Swapping side chains in a nanobody against a peptidyl-prolyl isomerase

The target is a peptidyl-prolyl cis-trans isomerase from Planctomycetia: MSQMSVLLKTPKSIVLTNLMMLLIAIAGCGDREYAWDPLRIDSDAPTEHSTTKSGLKYKVLRKGSGDFPLDGDKVWTHFKLSLTDGTVIDNSYRMGFASEFKVGDKNHPVGFNEGMKLIAEGGMIELVMSPEIGYGDTSIGAIPGGSTIIYQIELIKIR

The starting nanobody, numbered sequentially like the target, is: QVQLVESGGGSVQAGGSLRLSCAASGSDFGIVTMGWYRQAPGKQRELVAAISIGGGTNYADFVKGRFTISRDNAKNTVYLQMNSLKPEDTAVYYCKADAMSVVRRTDRYDYWGQGTQVTVSS

Here is the predicted structure of the unmutated complex.
Amino acid sequence: MSQMSVLLKTPKSIVLTNLMMLLIAIAGCGDREYAWDPLRIDSDAPTEHSTTKSGLKYKVLRKGSGDFPLDGDKVWTHFKLSLTDGTVIDNSYRMGFASEFKVGDKNHPVGFNEGMKLIAEGGMIELVMSPEIGYGDTSIGAIPGGSTIIYQIELIKIR
Amino acid sequence: QVQLVESGGGSVQAGGSLRLSCAASGSDFGIVTMGWYRQAPGKQRELVAAISIGGGTNYADFVKGRFTISRDNAKNTVYLQMNSLKPEDTAVYYCKADAMSVVRRTDRYDYWGQGTQVTVSS
């Protein structure tokens, strides 16, 4: 028990040691976003959105290294769809499976189809879609009419 | 509270087709994801297909392009077009909806239909 002198110190010493070991373990597992978030974001990702001619706002959260999708491609994605007030409407990571979309399908919002062509395979993008390029003025399920949508999309694979 | 009503089940010969429908009704909830699960006797309930509010789809591997899920958001209805049916597709098919309270949008619930029987004869 060569360390009993340390253990015989106050309960605060024991608690501090356990807390320090916990903090070291958390820090040793990587930075906060890498260790506890399955969505890895590049350290140099932009802090502000760019805006396309359609009014689509976007920022590339993680650059991909593969091809960019084209109209007609099937893509597998993970995504989080939320409102500007922070309400999370849908989250594919909760389901545990990637979702398939056909890029350019008229059943998808114009902003989604445009945004999918802005990120390479393996990348992740954040889209901000006004109702005009998103889901319109009529409520659709849990999405209120006239909503601005924040869509975070990880492009897992093309085809 | 959301209620789900399945229809379109029945018996068909192998190689045939069926179209399942599931209509969601209720107040104070918005549907997010809808889908179909199936359960054969003595087996666990398994995913067949799901479709998100944004139109993203997910299919079980055994579907192999034979089934197509779609939804009509105006009617809160999901459809499953089942083609090239095999005897191993015989099961009770359950509609599932993931819904969010439109009053308290932190509240989410899963709802299940009563099931509709699909029987595929060889």

All structures and effects described here are predictions from a structural model, plausible but never checked by measurement.

What does R108Y, in the binder's CDR3, do? Predicted binding is unchanged. The arginine hydrogen bonds to the backbone of target V88 and I89 but sits near the like charge of target R94. Tyrosine removes that charge and keeps only the bond to V88, so gain and loss may cancel.

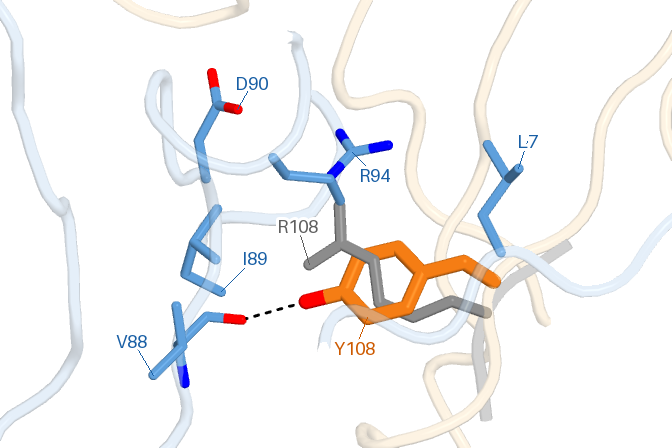
R108Y near target V88, I89 and R94, with the old side chain gray, the new one orange and target residues blue. Each close-up shows one of several predicted models, with close polar atoms joined by dashes; the text counts only contacts that most of the models share.

How does T106G, in the same loop, fare? It ranks level with the parent, which is still the starting design. Neither threonine nor glycine holds a steady contact with the target. The binder moves and its I53 leaves target I89, at no apparent cost.

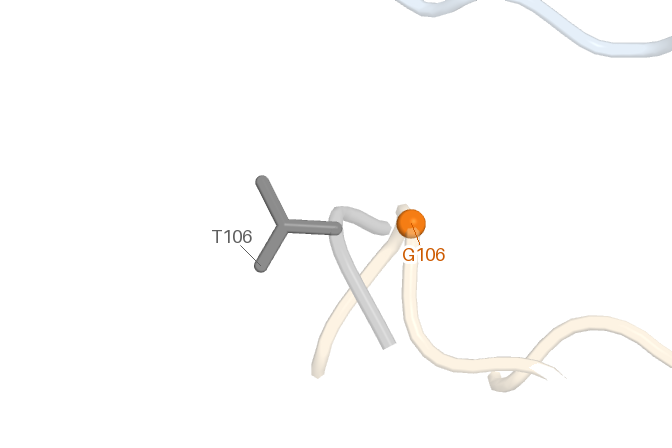
T106G, with no target residue close enough to be drawn.

What about R108K? Again, predicted binding is unchanged. Lysine keeps the hydrogen bond to target V88, loses the one to I89 and still puts a positive charge beside target R94. The bond to I89 seems dispensable.

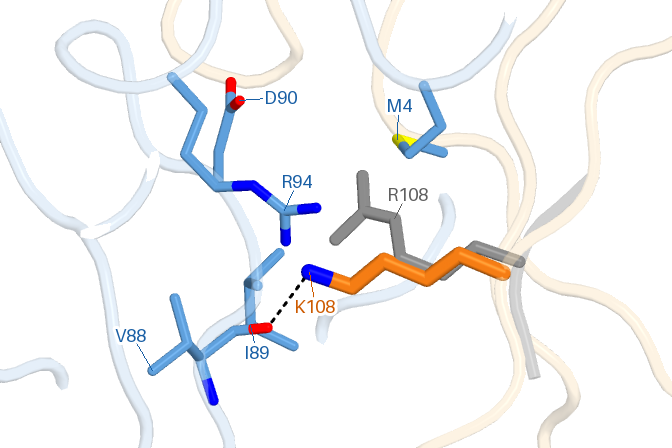
R108K near target V88, I89 and R94.

What happens with N58Y, in CDR2? Predicted binding is improved, and this variant becomes the parent. Asparagine offers a hydrogen bond to the backbone of target A98, whereas tyrosine lies against target M95, F97, A98 and S99. A broad ring probably suits this largely nonpolar patch better than a small amide does.

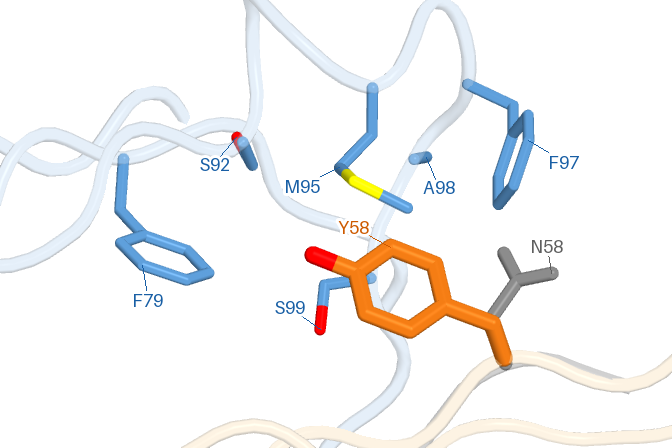
N58Y with target M95, F97, A98 and S99, the old binder laid onto the new pose.

How does the neighboring swap T57K compare? It outperforms the parent in silico and is carried forward. Lysine keeps the backbone-to-backbone hydrogen bond with target E100, and trades threonine's additional bond to that backbone for one from its own backbone to target S99. As the binder resettles, its Y58 reaches target S92 and its Y59 meets target E100, while its I53 leaves target I89. No salt bridge appears, so the benefit may come from a better seating of CDR2 along this target strand.

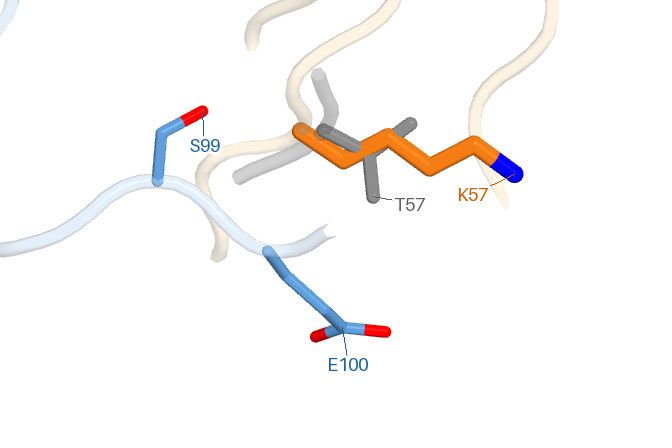
T57K beside target S99 and E100.

What follows from Y58S? The variant ranks worse. Serine hydrogen bonds to the backbone of target A98, as asparagine did, but gives up the ring's contact with target S92 through S99. Binder K57 and Y59 also lose their holds on target S99 and E100, respectively. A new salt bridge from binder D110 to target K12 does not make up the difference.

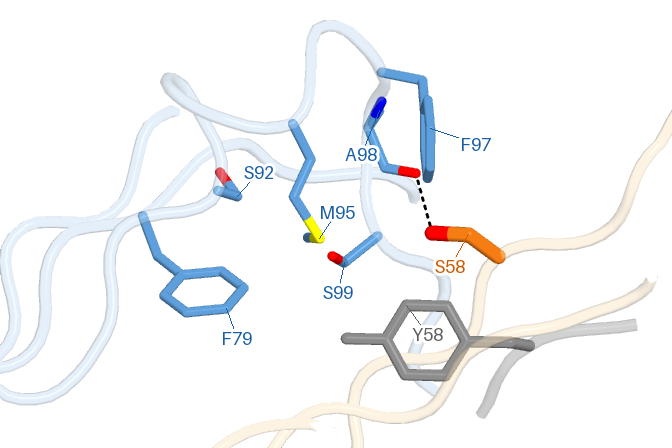
Y58S with target S92, M95, F97, A98 and S99.

What does T33W/G55V/Y58N do? Predicted binding is reduced. In CDR1, W33 reaches target M95, where threonine only grazed target D90. V55 presses against target F101, H108 and F112, and its backbone bonds to target Y151. N58 touches target F97 and forms hydrogen bonds with A98 and S99, but loses S92 and M95. Losing the ring is a plausible cause, given Y58S, though the three swaps cannot be separated here.

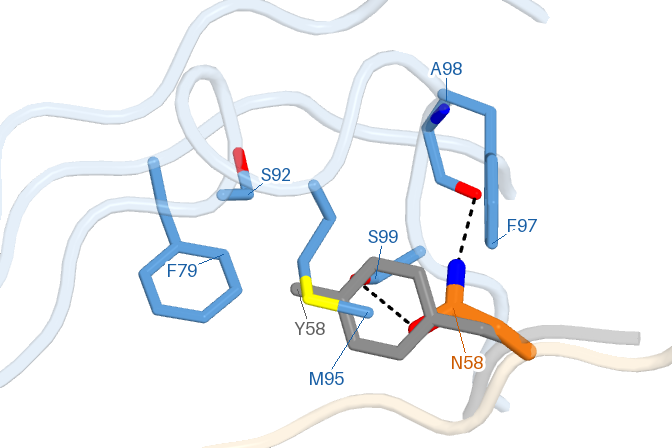
Y58N with target M95, F97, A98 and S99.

And I53V/D107E/R108L? This variant ranks better and becomes the parent. In CDR2, the shorter V53 keeps target I140, G141 and I143 while releasing D90 and A142, and the backbone of binder G54 gains a hydrogen bond to target Y135. Binder position 107 has no steady contact before or after. L108 gives up arginine's hydrogen bonds and rests against target R94 without repelling it. Either the trimmer fit at 53 or the neutral contact at 108 could help, but no swap is tested alone.

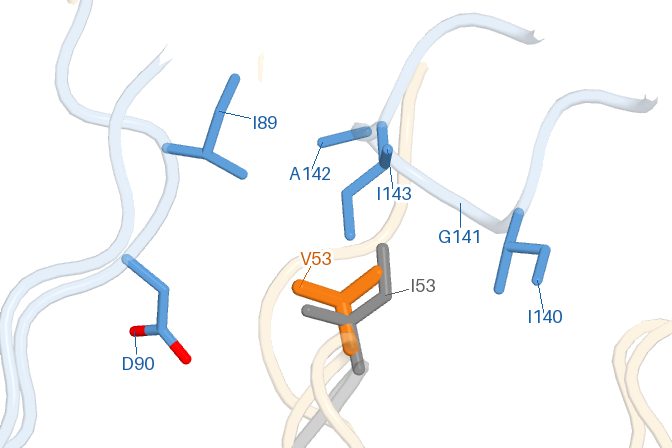
I53V with target D90, I140, G141, A142 and I143.

How does V32L, in CDR1, perform? It underperforms by a wide margin in silico. Valine sits against target D90, whereas the longer leucine reaches target I89 and A142. Binder M100 loses target I89, binder V53 loses target G141, and binder G54 no longer bonds to target Y135. One extra carbon seems enough to unsettle the surrounding loops.

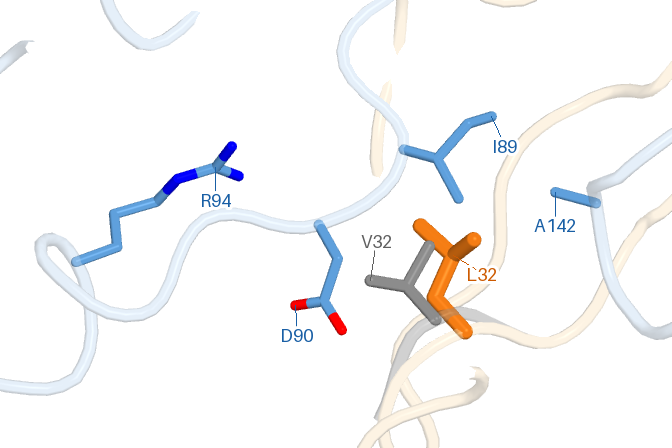
V32L with target I89, D90 and A142.

What comes of G56D, in CDR2? Predicted binding is sharply reduced. Glycine only skims target S99, E100 and F101. Aspartate contacts target F79 and S99 and hydrogen bonds to H108 and Y151, but binder K57 loses its bond to target S99, and binder R105 its bond to target A142. Burying a charge among aromatic rings may cost more than the new bonds repay, and the loop may need glycine's flexibility.

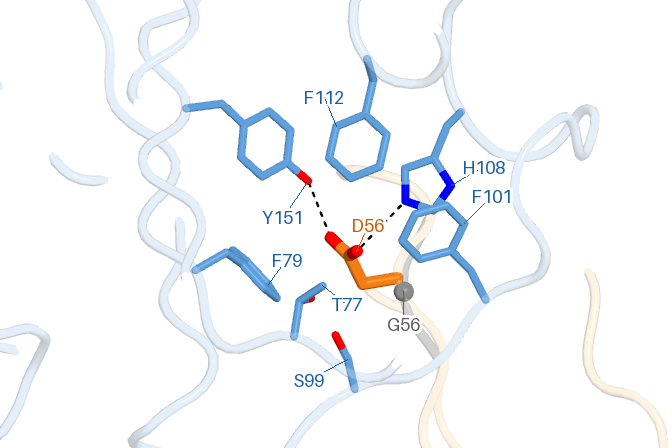
G56D with target F79, S99, H108 and Y151.

Where does V32G/G54F/E107Q land? It ranks far below the parent. G32 keeps only a faint touch on target D90 and I89, and Q107, like glutamate, has no steady partner. F54 nestles among target L81, Y135, I143 and Y151, its backbone now bonding to H108 instead of Y135. Meanwhile, binder V53 loses target I140, G141 and I143. The ring may be displacing its neighbor, although the missing valine at 32 could also matter.

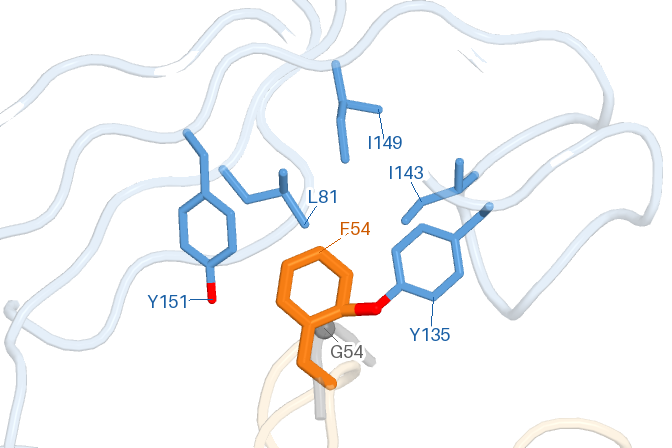
G54F with target L81, Y135, I143 and Y151.

What does G54L do by itself? Predicted binding is reduced. Leucine meets target F79, L81, Y135 and Y151, a seemingly good match for a nonpolar side chain. Yet the backbone bond to target Y135 goes, and binder V53 lets go of target G141 and I143. Filling this pocket from position 54 apparently comes at the expense of the existing fit.

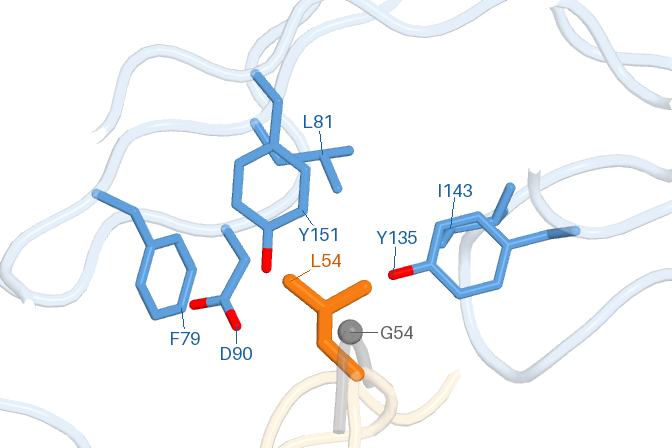
G54L with target F79, L81, Y135 and Y151.

How about G55A, one position along? Predicted binding is unchanged, and the parent stays. Alanine, like glycine, just brushes target F101 and H108. Binder G54 loses its bond to target Y135 here too, which suggests that this bond alone does not explain the outcomes at position 54.

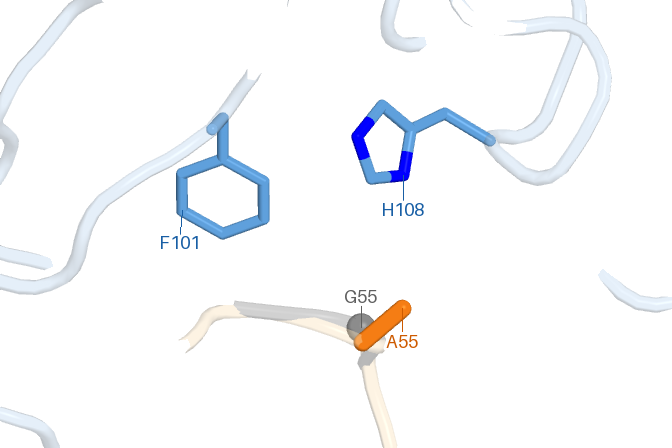
G55A near target F101 and H108.

What is the effect of G30L/G54F/Y109H? The variant underperforms badly in silico. In CDR1, L30 leans on target G141 and A142, which glycine scarcely reached. F54 trades the backbone bond to target Y135 for contact with target L81, I89, D90, Y135, I140 and I143. In CDR3, H109 loses tyrosine's faint contact with target K9 and T10. Binder I31 loses its backbone pairing with target A142, and binder V53 slips off target I140 and I143. Blame cannot be assigned to one swap, but a large residue at 54 again coincides with a displaced V53.

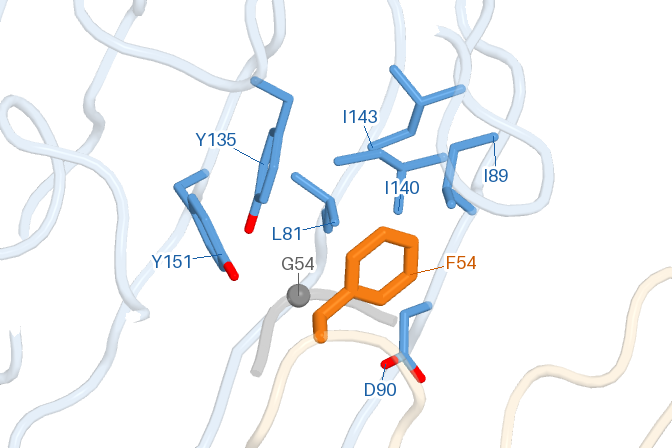
G54F with target L81, I89, D90, Y135, I140 and I143.

How does V32Y turn out? It ranks far worse. Valine's contact with target D90 gives way to a complex that cannot be modelled with confidence, so no new contacts can be trusted. Together with leucine and glycine, this hints that the site favors something close to valine's size.

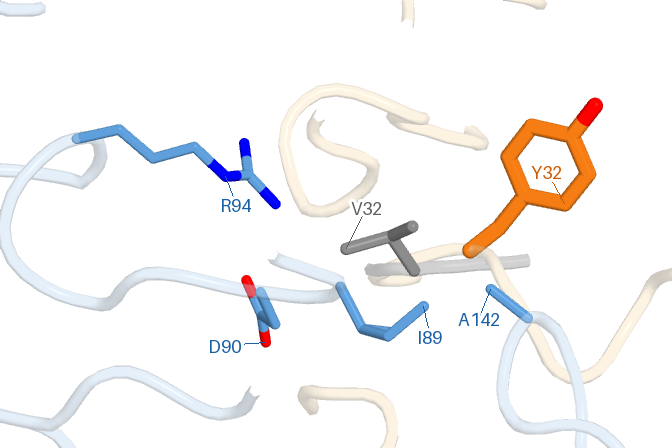
V32Y near target I89, D90 and A142, the variant laid onto the parent's pose.

What happens with G30I? Predicted binding is greatly reduced. Isoleucine presses on target A142, which glycine only grazed. Binder M100 then loses target I89 and A142, and binder R105 loses target T87. Bulk at 30 probably crowds this target loop and changes how the binder sits, which would also fit the variant carrying G30L.

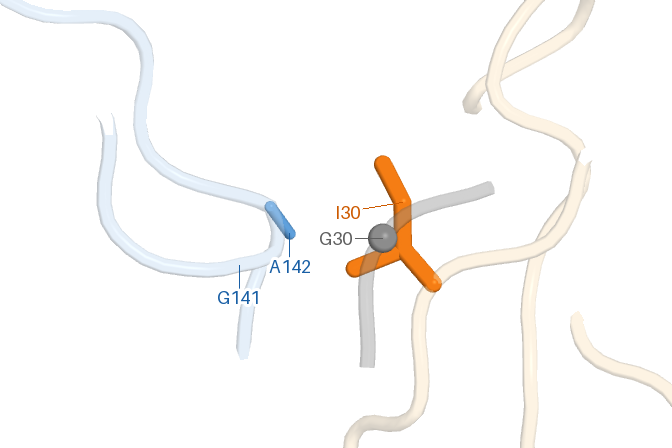
G30I beside target G141 and A142.

How does V53I/K57T/D98G compare? It falls far behind the parent in silico. I53 adds contact with target I89 and D90, while T57 keeps the pairing with target E100 but loses the bond to S99. In CDR3, G98 removes the salt bridge that aspartate makes with target R94. Binder G54, Y59 and R105 also lose interactions. Two of these swaps undo earlier changes, so the drop cannot be pinned on the salt bridge alone.

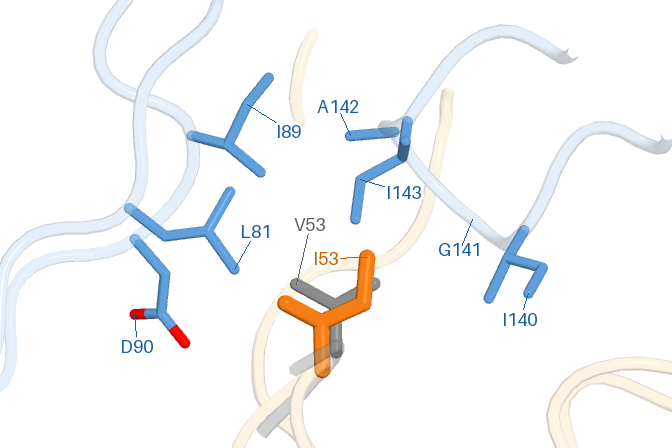
V53I with target I89, D90, I140, G141 and I143.

What does D110G, in CDR3, change? Predicted binding is unchanged, and the parent stays. Aspartate rests against target T10, and glycine has no steady contact, so this interaction seems to contribute little.

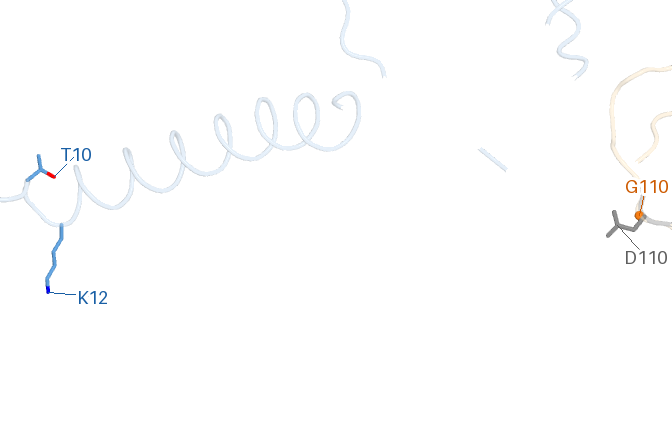
D110G near target T10 and K12.

The best design overall carries I53V/T57K/N58Y/D107E/R108L. It ranks far better than the start, and its interface is predicted with confidence. Its sequence is: QVQLVESGGGSVQAGGSLRLSCAASGSDFGIVTMGWYRQAPGKQRELVAAISVGGGKYYADFVKGRFTISRDNAKNTVYLQMNSLKPEDTAVYYCKADAMSVVRRTELYDYWGQGTQVTVSS

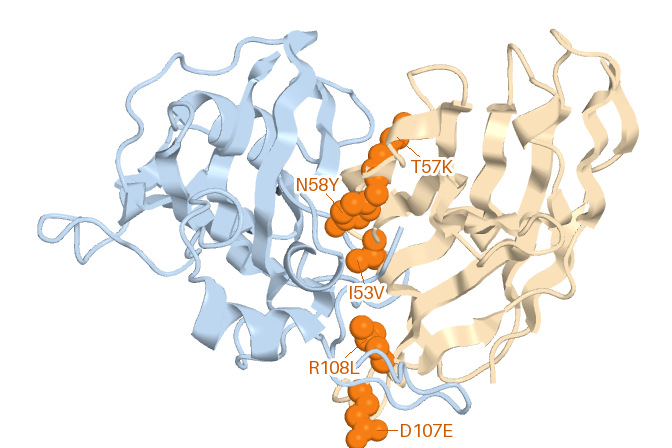
The final complex, with the target pale blue, the binder pale orange and the side chains that differ from the start as orange spheres.

Against this target, the predictions favor a closely seated CDR2. They favor tyrosine at binder position 58, covering target M95 and F97 through S99, and lysine at 57, with its backbone bonded to target S99 and E100. Valine at 53 lies against target I140, G141 and I143, and leucine at 108 against target R94, though these are supported only as part of a joint swap. Worth keeping as well are the binder's V32 on target D90, its I31 and M100 at target A142 and, less certainly, its D98 paired with target R94.

The predictions also favor glycine at binder positions 30, 54 and 56, while 55 accepts alanine and 106 and 110 tolerate losing their side chains. The things to avoid are bulk at 30, 32 or 54, aspartate at 56 and a small polar residue at 58. In these models, a swap that gains contacts of its own often ranks worse when its neighbors lose theirs.